Scientist: The target is a response regulator receiver protein from Desulfovibrionaceae: MPRILVVDDDPISRQVLRAMLEKEGHVVSEAEDGSKAIQNYDSALIDLVITDIFMPEKEGVQTVRELMKENPDVKIIAVSGGSSSANYDSLDWIKMFGVKYTFTKPFNSKAILAAVDDLLSQ

The starting design is a 66-residue minibinder: HDDDELLELIEEIFNEFFQIFIEFMREHDDDDDDEFDRLYRKFYQLYQFLKRLRRRRRRRRRRRRQ

Predicted structure:
């Protein structure tokens, strides 16, 4: 059964994602920030990471860099929580790293679940 | 003091309804996905509003101490 790590300091979106993914039969781990995400990441166990790239002060971009350094084949969906001052450049940059799917919060459930299914079928 | 109690009550009610929403979402078929997305948006927006109120309250408390 696929294992999915959800990284988000927003408890509303994190709990919604967990419920949606578990309803589809996925096993879900959570992290509230990038440091916990790195601690919880194990490339033998985690098939997909869904991460907020606007987590405070640091930086979902740095979390994505660190995950890709540990596993260049890691599958990532990036989500965005809103208009932080820095950050349309960050979405472009994340896509240049090979992250295929990005979403804004509050996200559409069918669209994000379709992205999950696409990445996990690869 | 009354403002603090009101915000605390609003947060308790929000958390209770949000947990009911999460349980309801887990138990229902895909036919309700549009309604769940709409409710998720409402909970998200209200949560952002409550965060703004907490920041304003913290700023007022710091000003009083200075």
């Amino acid at each position: 059964m696929p294992r999915i790590l959800v990284v988000d300091d927003d408890p509303i979106s994190r709990q919604v994602l967990r419920a949606m993914l578990e309803k589809e039969g996925h096993v879900v781990s959570e992290a509230e920030d990038g440091s916990k995400a790195i601690q919880n990441y194990d490339s033998a166990l985690i098939d997909l990471v869904i991460t907020d790239i606007f987590m405070p002060e640091k930086e979902g971009v740095q979390t994505v860099r660190e995950l890709m350094k540990e596993n260049p084949d890691v599958k990532i969906i990036a989500v965005s929580g809103g208009s932080s001052s820095a950050n349309y450049d960050s979405l472009d940059w994340i896509k240049m790293f090979g992250v295929k799917y990005t979403f804004t919060k509050p996200f559409n459930s069918k669209a994000i679940l379709a992205a999950v299914d696409d990445l996990l079928s690869q | 003091h009354d403002d603090d109690e009101l915000l605390e009550l609003i947060e308790e009610i929000f958390n209770e309804f949000f947990q009911i929403f999460i349980e309801f979402m887990r138990e229902h078929d895909d036919d309700d996905d549009d309604e769940f997305d709409r409710l998720y948006r409402k909970f998200y927006q209200l949560y952002q509003f409550l965060k703004r109120l907490r920041r304003r309250r913290r700023r007022r408390r710091r000003r009083r101490r200075q």

How does it sit?

Colleague: The structures and binding outcomes here all come from computational prediction, not measurement. Two binder helices lie against the target. On the first, Phe14, Phe18, Ile22 and Met25 cover a largely nonpolar target helix running through Ile12, Val16, Ala19 and Met20. On the second, Asp37, Tyr40 and Tyr44 meet the target loop from Lys105 to Asn108.

Scientist: Does the binder mutant with Met25→Ile, Tyr47→Trp and Arg61→Leu represent an improvement?

Colleague: No, a predicted regression. Ile25 still covers target Val16, Ala19 and Met20 but loses a backbone hydrogen bond to Lys23. Trp47 stays on target Pro11 and Ile12 and adds a hydrogen bond to Asp10, while position 61 is off the interface. These contacts don't single out a cause.

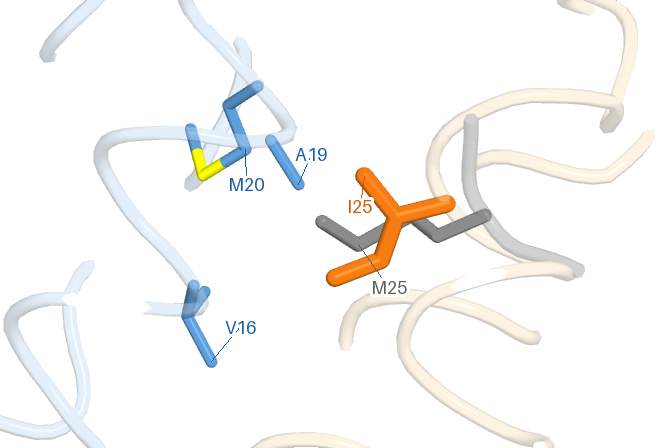
Met25→Ile beside target Val16, Ala19 and Met20, with the old side chain gray, the new one orange and target residues blue. Each close-up shows one of several predicted models, with close polar atoms joined by dashes; some don't hold up in repeat predictions, and the text doesn't count them.

Scientist: What do Asp29→Tyr and Tyr40→Leu do to affinity?

Colleague: They lower predicted affinity sharply, leaving no reliable placement for the binder. Asp29, in the binder's loop, only grazes target Lys23, whereas Tyr40 nestles among target Ile12, Ser13, Val16, Pro106 and Phe107. Losing that ring plausibly contributes, though the mutations aren't tested separately.

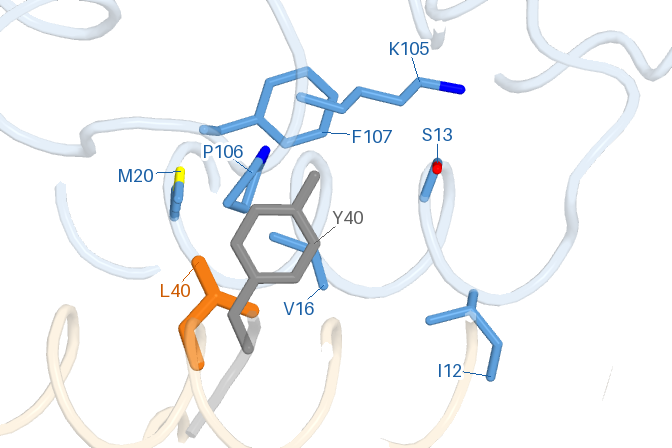
Tyr40→Leu among target Ile12, Ser13, Val16, Pro106 and Phe107.

Scientist: So if I introduce Phe14→Trp, Asp37→Gly and Phe43→Glu, does binding go down?

Colleague: Yes, predicted binding drops steeply, and the pose becomes uncertain. Glycine cannot reproduce Asp37's side-chain hydrogen bonding to target Asn108 and Ser109, and may loosen the second helix. Both original phenylalanines border target Ile12, where extra bulk or charge could also hurt.

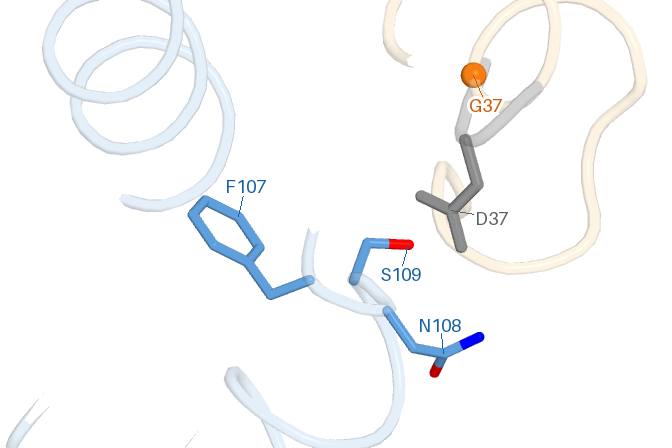
Asp37→Gly, laid onto the earlier design's pose, near target Phe107, Asn108 and Ser109.

Scientist: Is the Arg26→Lys, Tyr44→Arg mutant a poorer binder than the current lead, still our starting design?

Colleague: Yes, it is predicted to be much poorer. Lys26 touches target Ala19 but lacks arginine's salt bridge to Glu22. Arg44 trades tyrosine's packing against target Asp10, Lys105 and Pro106 for a salt bridge to Asp10, which repulsion from nearby Lys105 may offset.

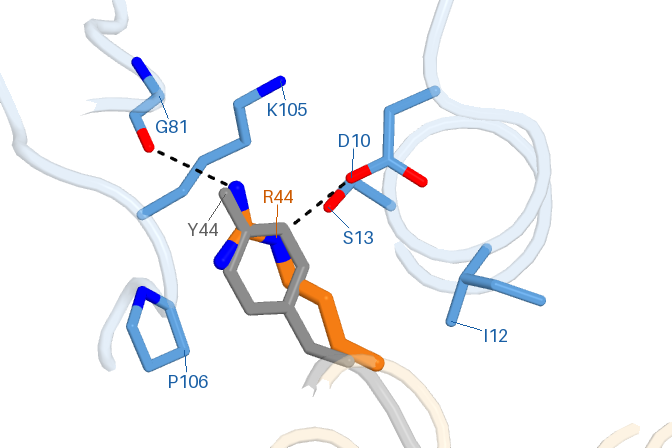
Tyr44→Arg beside target Asp10, Lys105 and Pro106.

Scientist: Do His28→Ser, Asp33→Ser and Phe36→Ile improve binding?

Colleague: Yes, a predicted improvement, and this mutant becomes the current lead. In the binder's loop, Ser28 keeps the backbone hydrogen bond to target Lys23 and adds further hydrogen bonding to it. Ser33 rests against target Lys110 as aspartate does, and neither residue at 36 makes lasting contact. The new bonding may help, but credit belongs to the set.

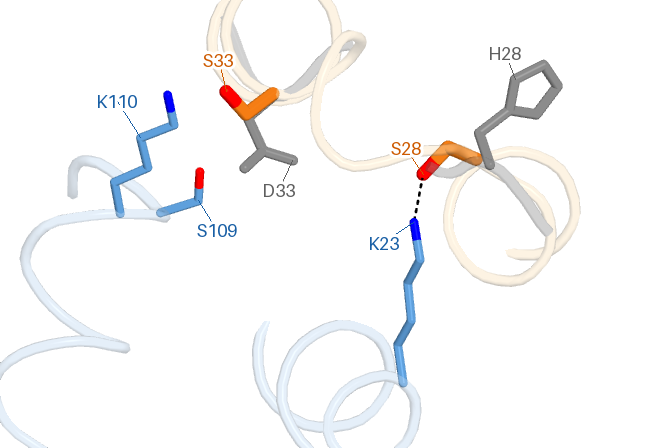
Asp33→Ser and His28→Ser with target Lys23, Ser109 and Lys110.

Scientist: What happens to affinity with Phe14→Ile and Met25→Phe?

Colleague: Modelled affinity falls a long way. Ile14 loses phenylalanine's hold on target Ile12, and Phe25 leaves target Val16 for Lys23 while retaining Ala19 and Met20. Binder Asp37 also loses its hydrogen bond to target Asn108, suggesting that the new shapes disturb the wider fit.

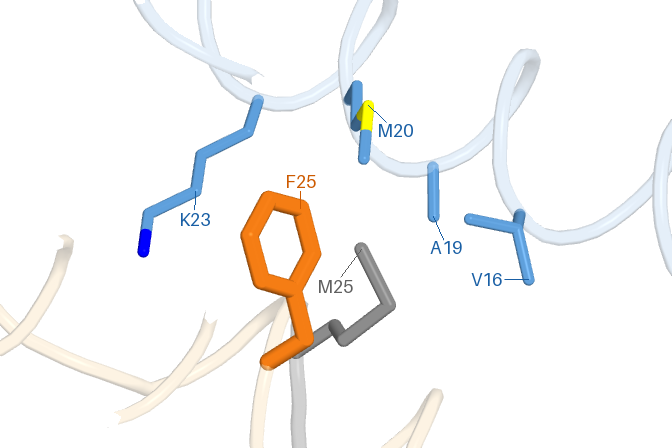
Met25→Phe beside target Val16, Ala19, Met20 and Lys23.

Scientist: If I make Phe14→Trp and Phe18→Asn, does binding go down?

Colleague: Yes, it is expected to drop heavily. Trp14 still touches target Ile12. Asn18, however, offers only a hydrogen bond to target Gln15, where phenylalanine spreads across Ile12, Gln15 and Val16. A small polar group probably cannot replace that nonpolar cover.

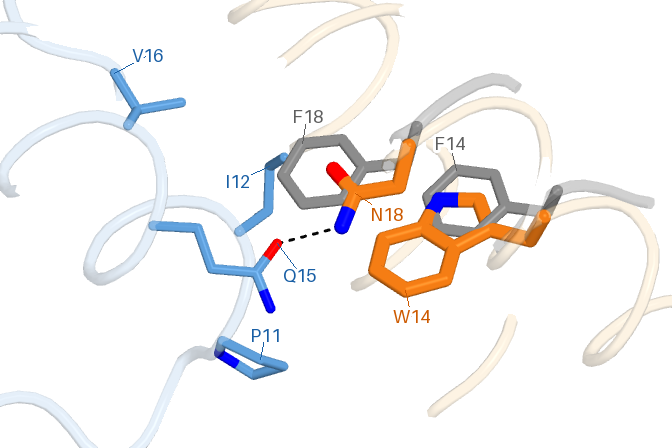
Phe18→Asn and Phe14→Trp near target Ile12, Gln15 and Val16.

Scientist: Is the Phe18→Tyr, Tyr40→Glu mutant poorer than the current lead?

Colleague: Yes, far poorer in the prediction, with no dependable bound arrangement. Both original rings lie against target Ile12 and Val16. Adding a hydroxyl and a charge there may be costly, since polar groups must shed water to become buried.

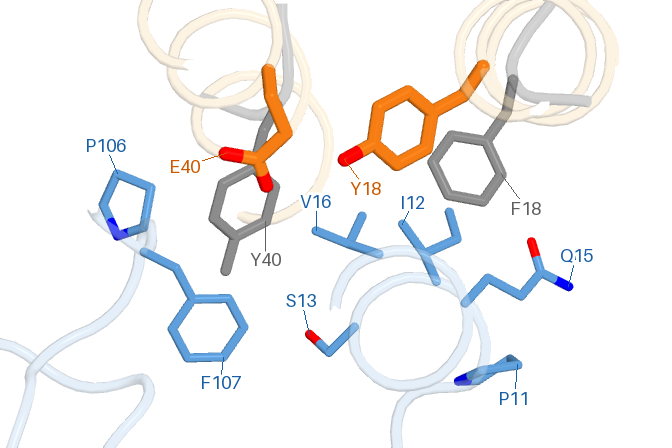
Tyr40→Glu and Phe18→Tyr with target Ile12, Ser13, Gln15 and Val16.

Scientist: Does Met25→Ile with Lys42→Phe represent an improvement?

Colleague: Yes, predicted binding improves, and both mutations join the current lead. Ile25 covers target Val16, Ala19 and Met20 just as methionine does, and position 42 on the second helix stays off the interface. Binder Ser28 loses its added bond to target Lys23, while binder Asp30 no longer sits near the like-charged target Glu24. The contacts don't clearly explain the gain.

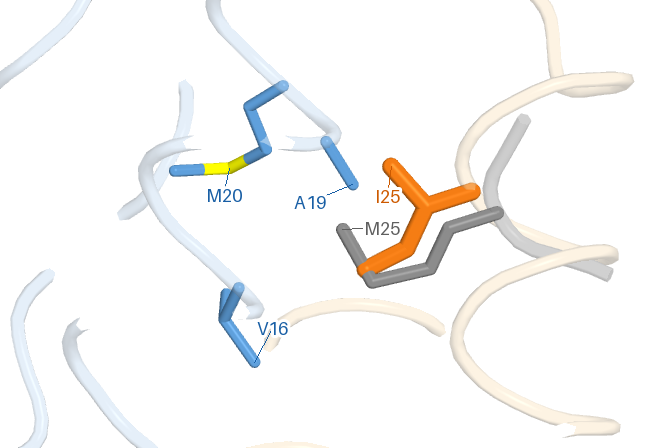
Met25→Ile against target Val16, Ala19 and Met20.

Scientist: What do Tyr40→Pro and Phe43→Ile do to affinity?

Colleague: They greatly lower predicted affinity, and the binder's position is unresolved. Phe43 only brushes target Ile12. Proline removes the ring spanning the target's helix and loop and, lacking a backbone amide hydrogen, may also distort the binder's second helix.

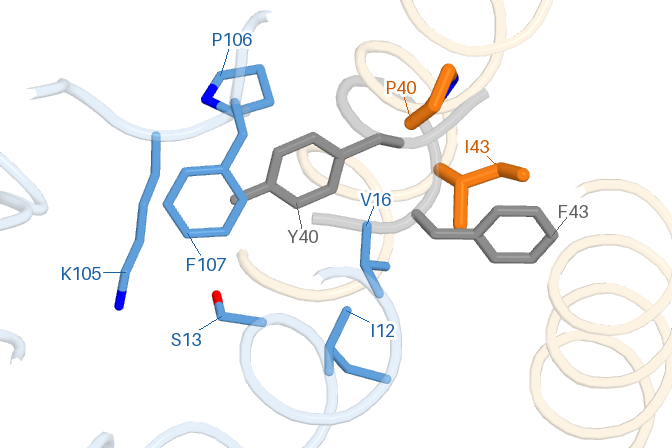
Tyr40→Pro and Phe43→Ile near target Ile12, Val16 and Pro106.

Scientist: So with Phe17→Gly and Arg41→Ala, does binding go down?

Colleague: No, predicted binding holds steady, and the current lead stays. Position 17 on the first helix has no persistent target contact either way. Ala41 still touches target Pro106, so arginine's length and charge seem dispensable.

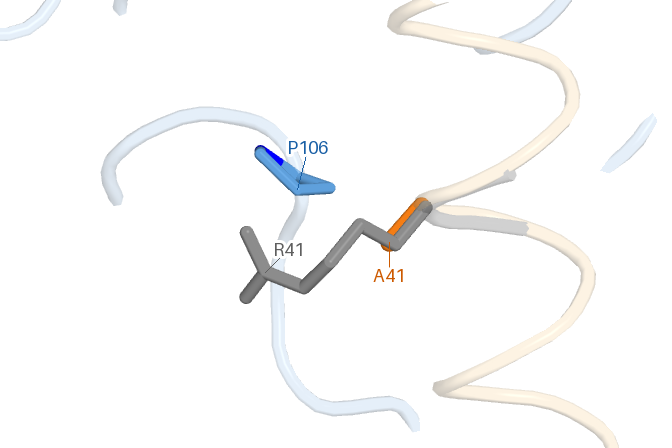
Arg41→Ala beside target Pro106.

Scientist: Is the Asp4→Leu, Lys51→Arg mutant a poorer binder?

Colleague: No, it is modelled as equivalent, and isn't carried forward. These positions, on the first and second helices respectively, don't engage the target before or after, which probably explains the indifference.

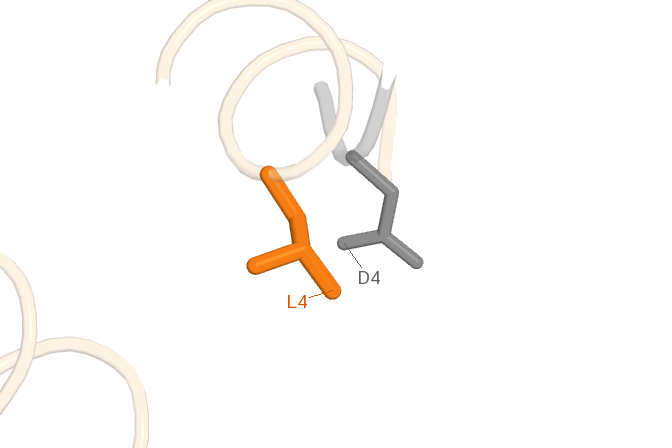
Asp4→Leu, with no target residue close enough to draw.

Scientist: Do Ile22→Met and Ser28→Gln improve binding?

Colleague: No, the prediction is a regression. Met22 keeps target Gln15 and Val16 but loses Ala19, and binder Gln19 loses its hydrogen bond to target Gln15. Gln28 preserves the backbone bond to target Lys23. Branched isoleucine may fit better, though either mutation could be responsible.

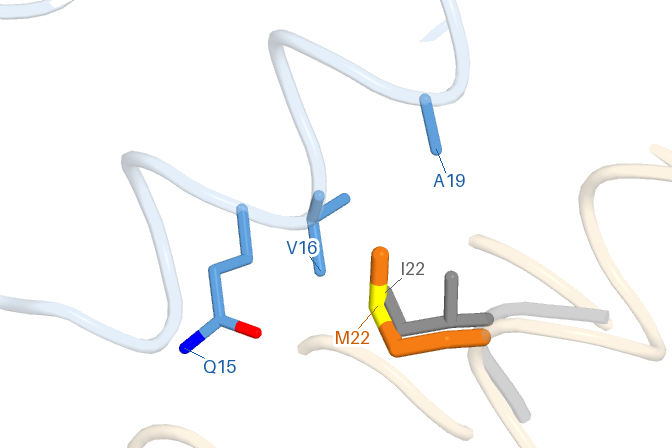
Ile22→Met beside target Gln15, Val16 and Ala19.

Scientist: How do Phe18→Val, Ile36→Asp and Tyr40→Phe affect affinity?

Colleague: Computed affinity falls sharply. Val18 reaches target Ile12 but no longer Gln15 or Val16. Asp36 loses isoleucine's faint contact with target Met20 and Ser109. Phe40 retains the ring's packing without the hydrogen bond to target Ser13. Reduced cover from binder position 18 is a likely contributor.

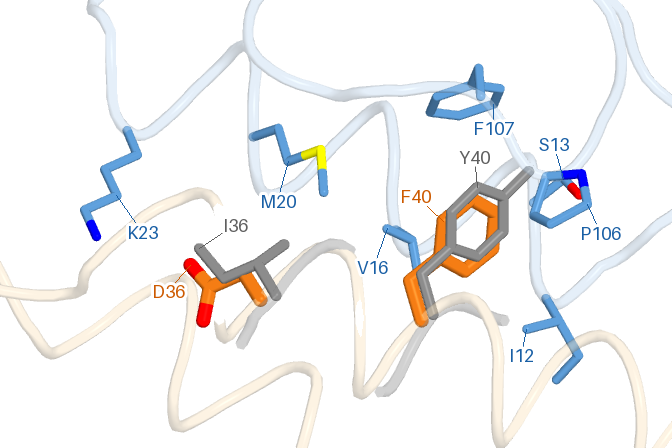
Tyr40→Phe and Ile36→Asp with target Ser13, Val16, Met20 and Pro106.

Scientist: If I introduce Tyr40→Ala and Tyr44→His, does binding go down?

Colleague: Yes, it drops in the prediction. Of tyrosine's broad contacts, Ala40 keeps only target Val16. His44 hydrogen-bonds to target Asp10 but gives up packing against it, Lys105 and Pro106. The smaller side chains probably leave this surface underfilled.

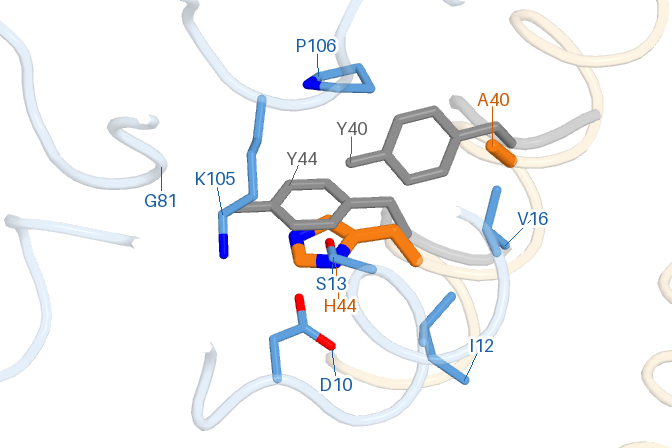
Tyr40→Ala and Tyr44→His near target Asp10, Val16, Lys105 and Pro106.

Scientist: Is the Tyr40→Phe, Tyr47→Phe mutant poorer than the current lead?

Colleague: No, it is predicted to be equivalent, so the tyrosines stay. Phe40 fills the same site without bonding to target Ser13, and Phe47 still lies on target Pro11 and Ile12. The rings appear to matter more than their hydroxyls, which points to binder position 18 or 36 in the earlier mutant containing Phe40.

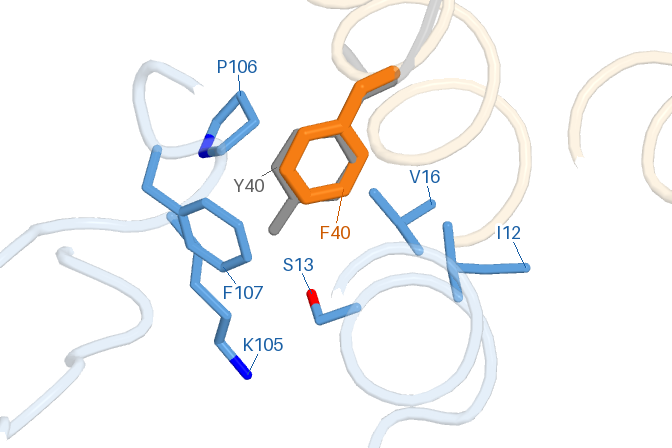
Tyr40→Phe among target Ile12, Ser13, Val16, Pro106 and Phe107.

Scientist: Does Arg41→Ala with Tyr47→Trp represent an improvement?

Colleague: No, predicted binding is neither better nor worse, and neither is kept. Ala41 maintains contact with target Pro106, and Trp47 with target Pro11 and Ile12. There seems to be room for a larger ring, but no benefit.

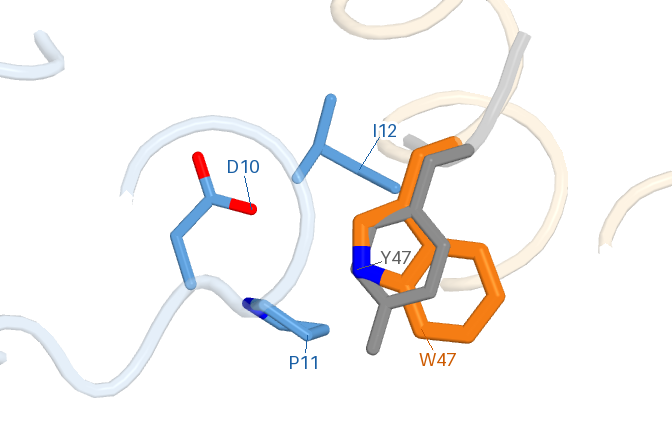
Tyr47→Trp beside target Asp10, Pro11 and Ile12.

Scientist: What do Ile22→Ser, Ile25→Glu and Ser33→Gln do to affinity?

Colleague: They lower expected affinity severely. Ser22 loses hold of the target, and Glu25 retains only target Ala19, so both positions give up Val16. Gln33 exchanges target Lys110 for packing and a hydrogen bond at Ser109, apparently too little to repay the lost nonpolar contact.

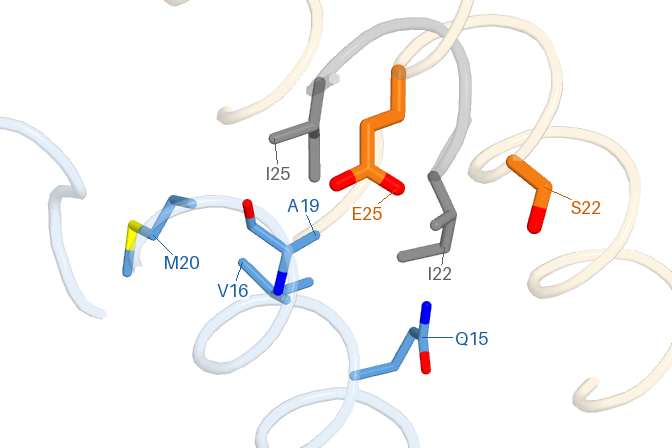
Ile25→Glu and Ile22→Ser with target Gln15, Val16, Ala19 and Met20.

Scientist: So if I introduce Ile25→Asp and Asp37→Ser, does binding go down?

Colleague: Yes, predicted binding plunges, and no trustworthy pose emerges. Asp25 puts a charge where isoleucine meets target Val16, Ala19 and Met20. Ser37 may also be too short to maintain aspartate's hydrogen bonds to target Asn108 and Ser109.

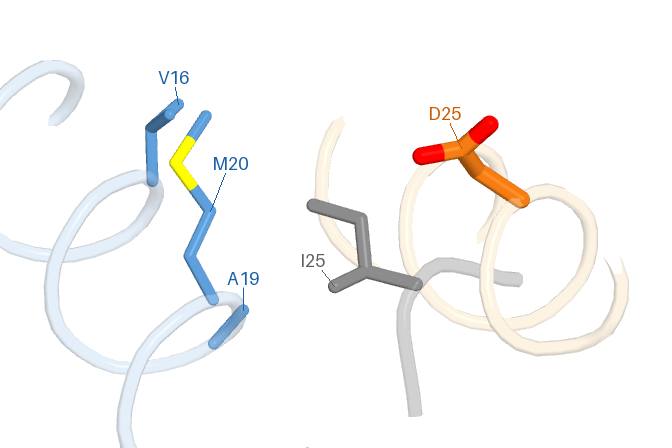
Ile25→Asp near target Val16, Ala19 and Met20.

Scientist: Which design is best overall?

Colleague: The one carrying Met25→Ile, His28→Ser, Asp33→Ser, Phe36→Ile and Lys42→Phe. It is predicted to bind better than the start, with a confidently modelled interface. Its sequence is: HDDDELLELIEEIFNEFFQIFIEFIRESDDDDSDEIDRLYRFFYQLYQFLKRLRRRRRRRRRRRRQ

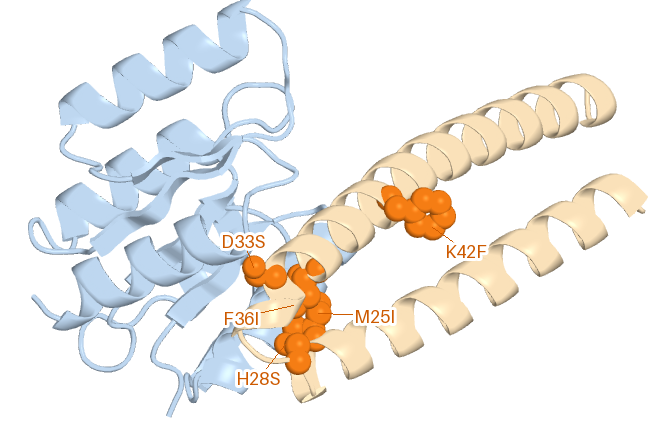
The final complex, with the target pale blue, the binder pale orange and side chains differing from the start as orange spheres.

Scientist: What does this target want from a binder?

Colleague: The predictions favor nonpolar cover over target Ile12, Val16, Ala19 and Met20, supplied by binder phenylalanines at 14 and 18 and isoleucines at 22 and 25. On the second helix, they favor tyrosine or phenylalanine at 40, bridging the target's helix and loop, and Tyr44 against target Asp10, Lys105 and Pro106. Around that core, binder Asp37 hydrogen-bonds to target Asn108 and Ser109, and binder Ser28 to target Lys23. Binder position 47 accepts different aromatic rings, and 41 tolerates alanine.

Because the mutations come in groups, individual preferences remain inferences. Still, the predictions favor avoiding small or polar replacements at binder positions 18 and 22, negative charge at 25 or 40, and loss of Asp37 or the ring at 40. They also favor keeping broad packing over trading it for an isolated hydrogen bond or salt bridge.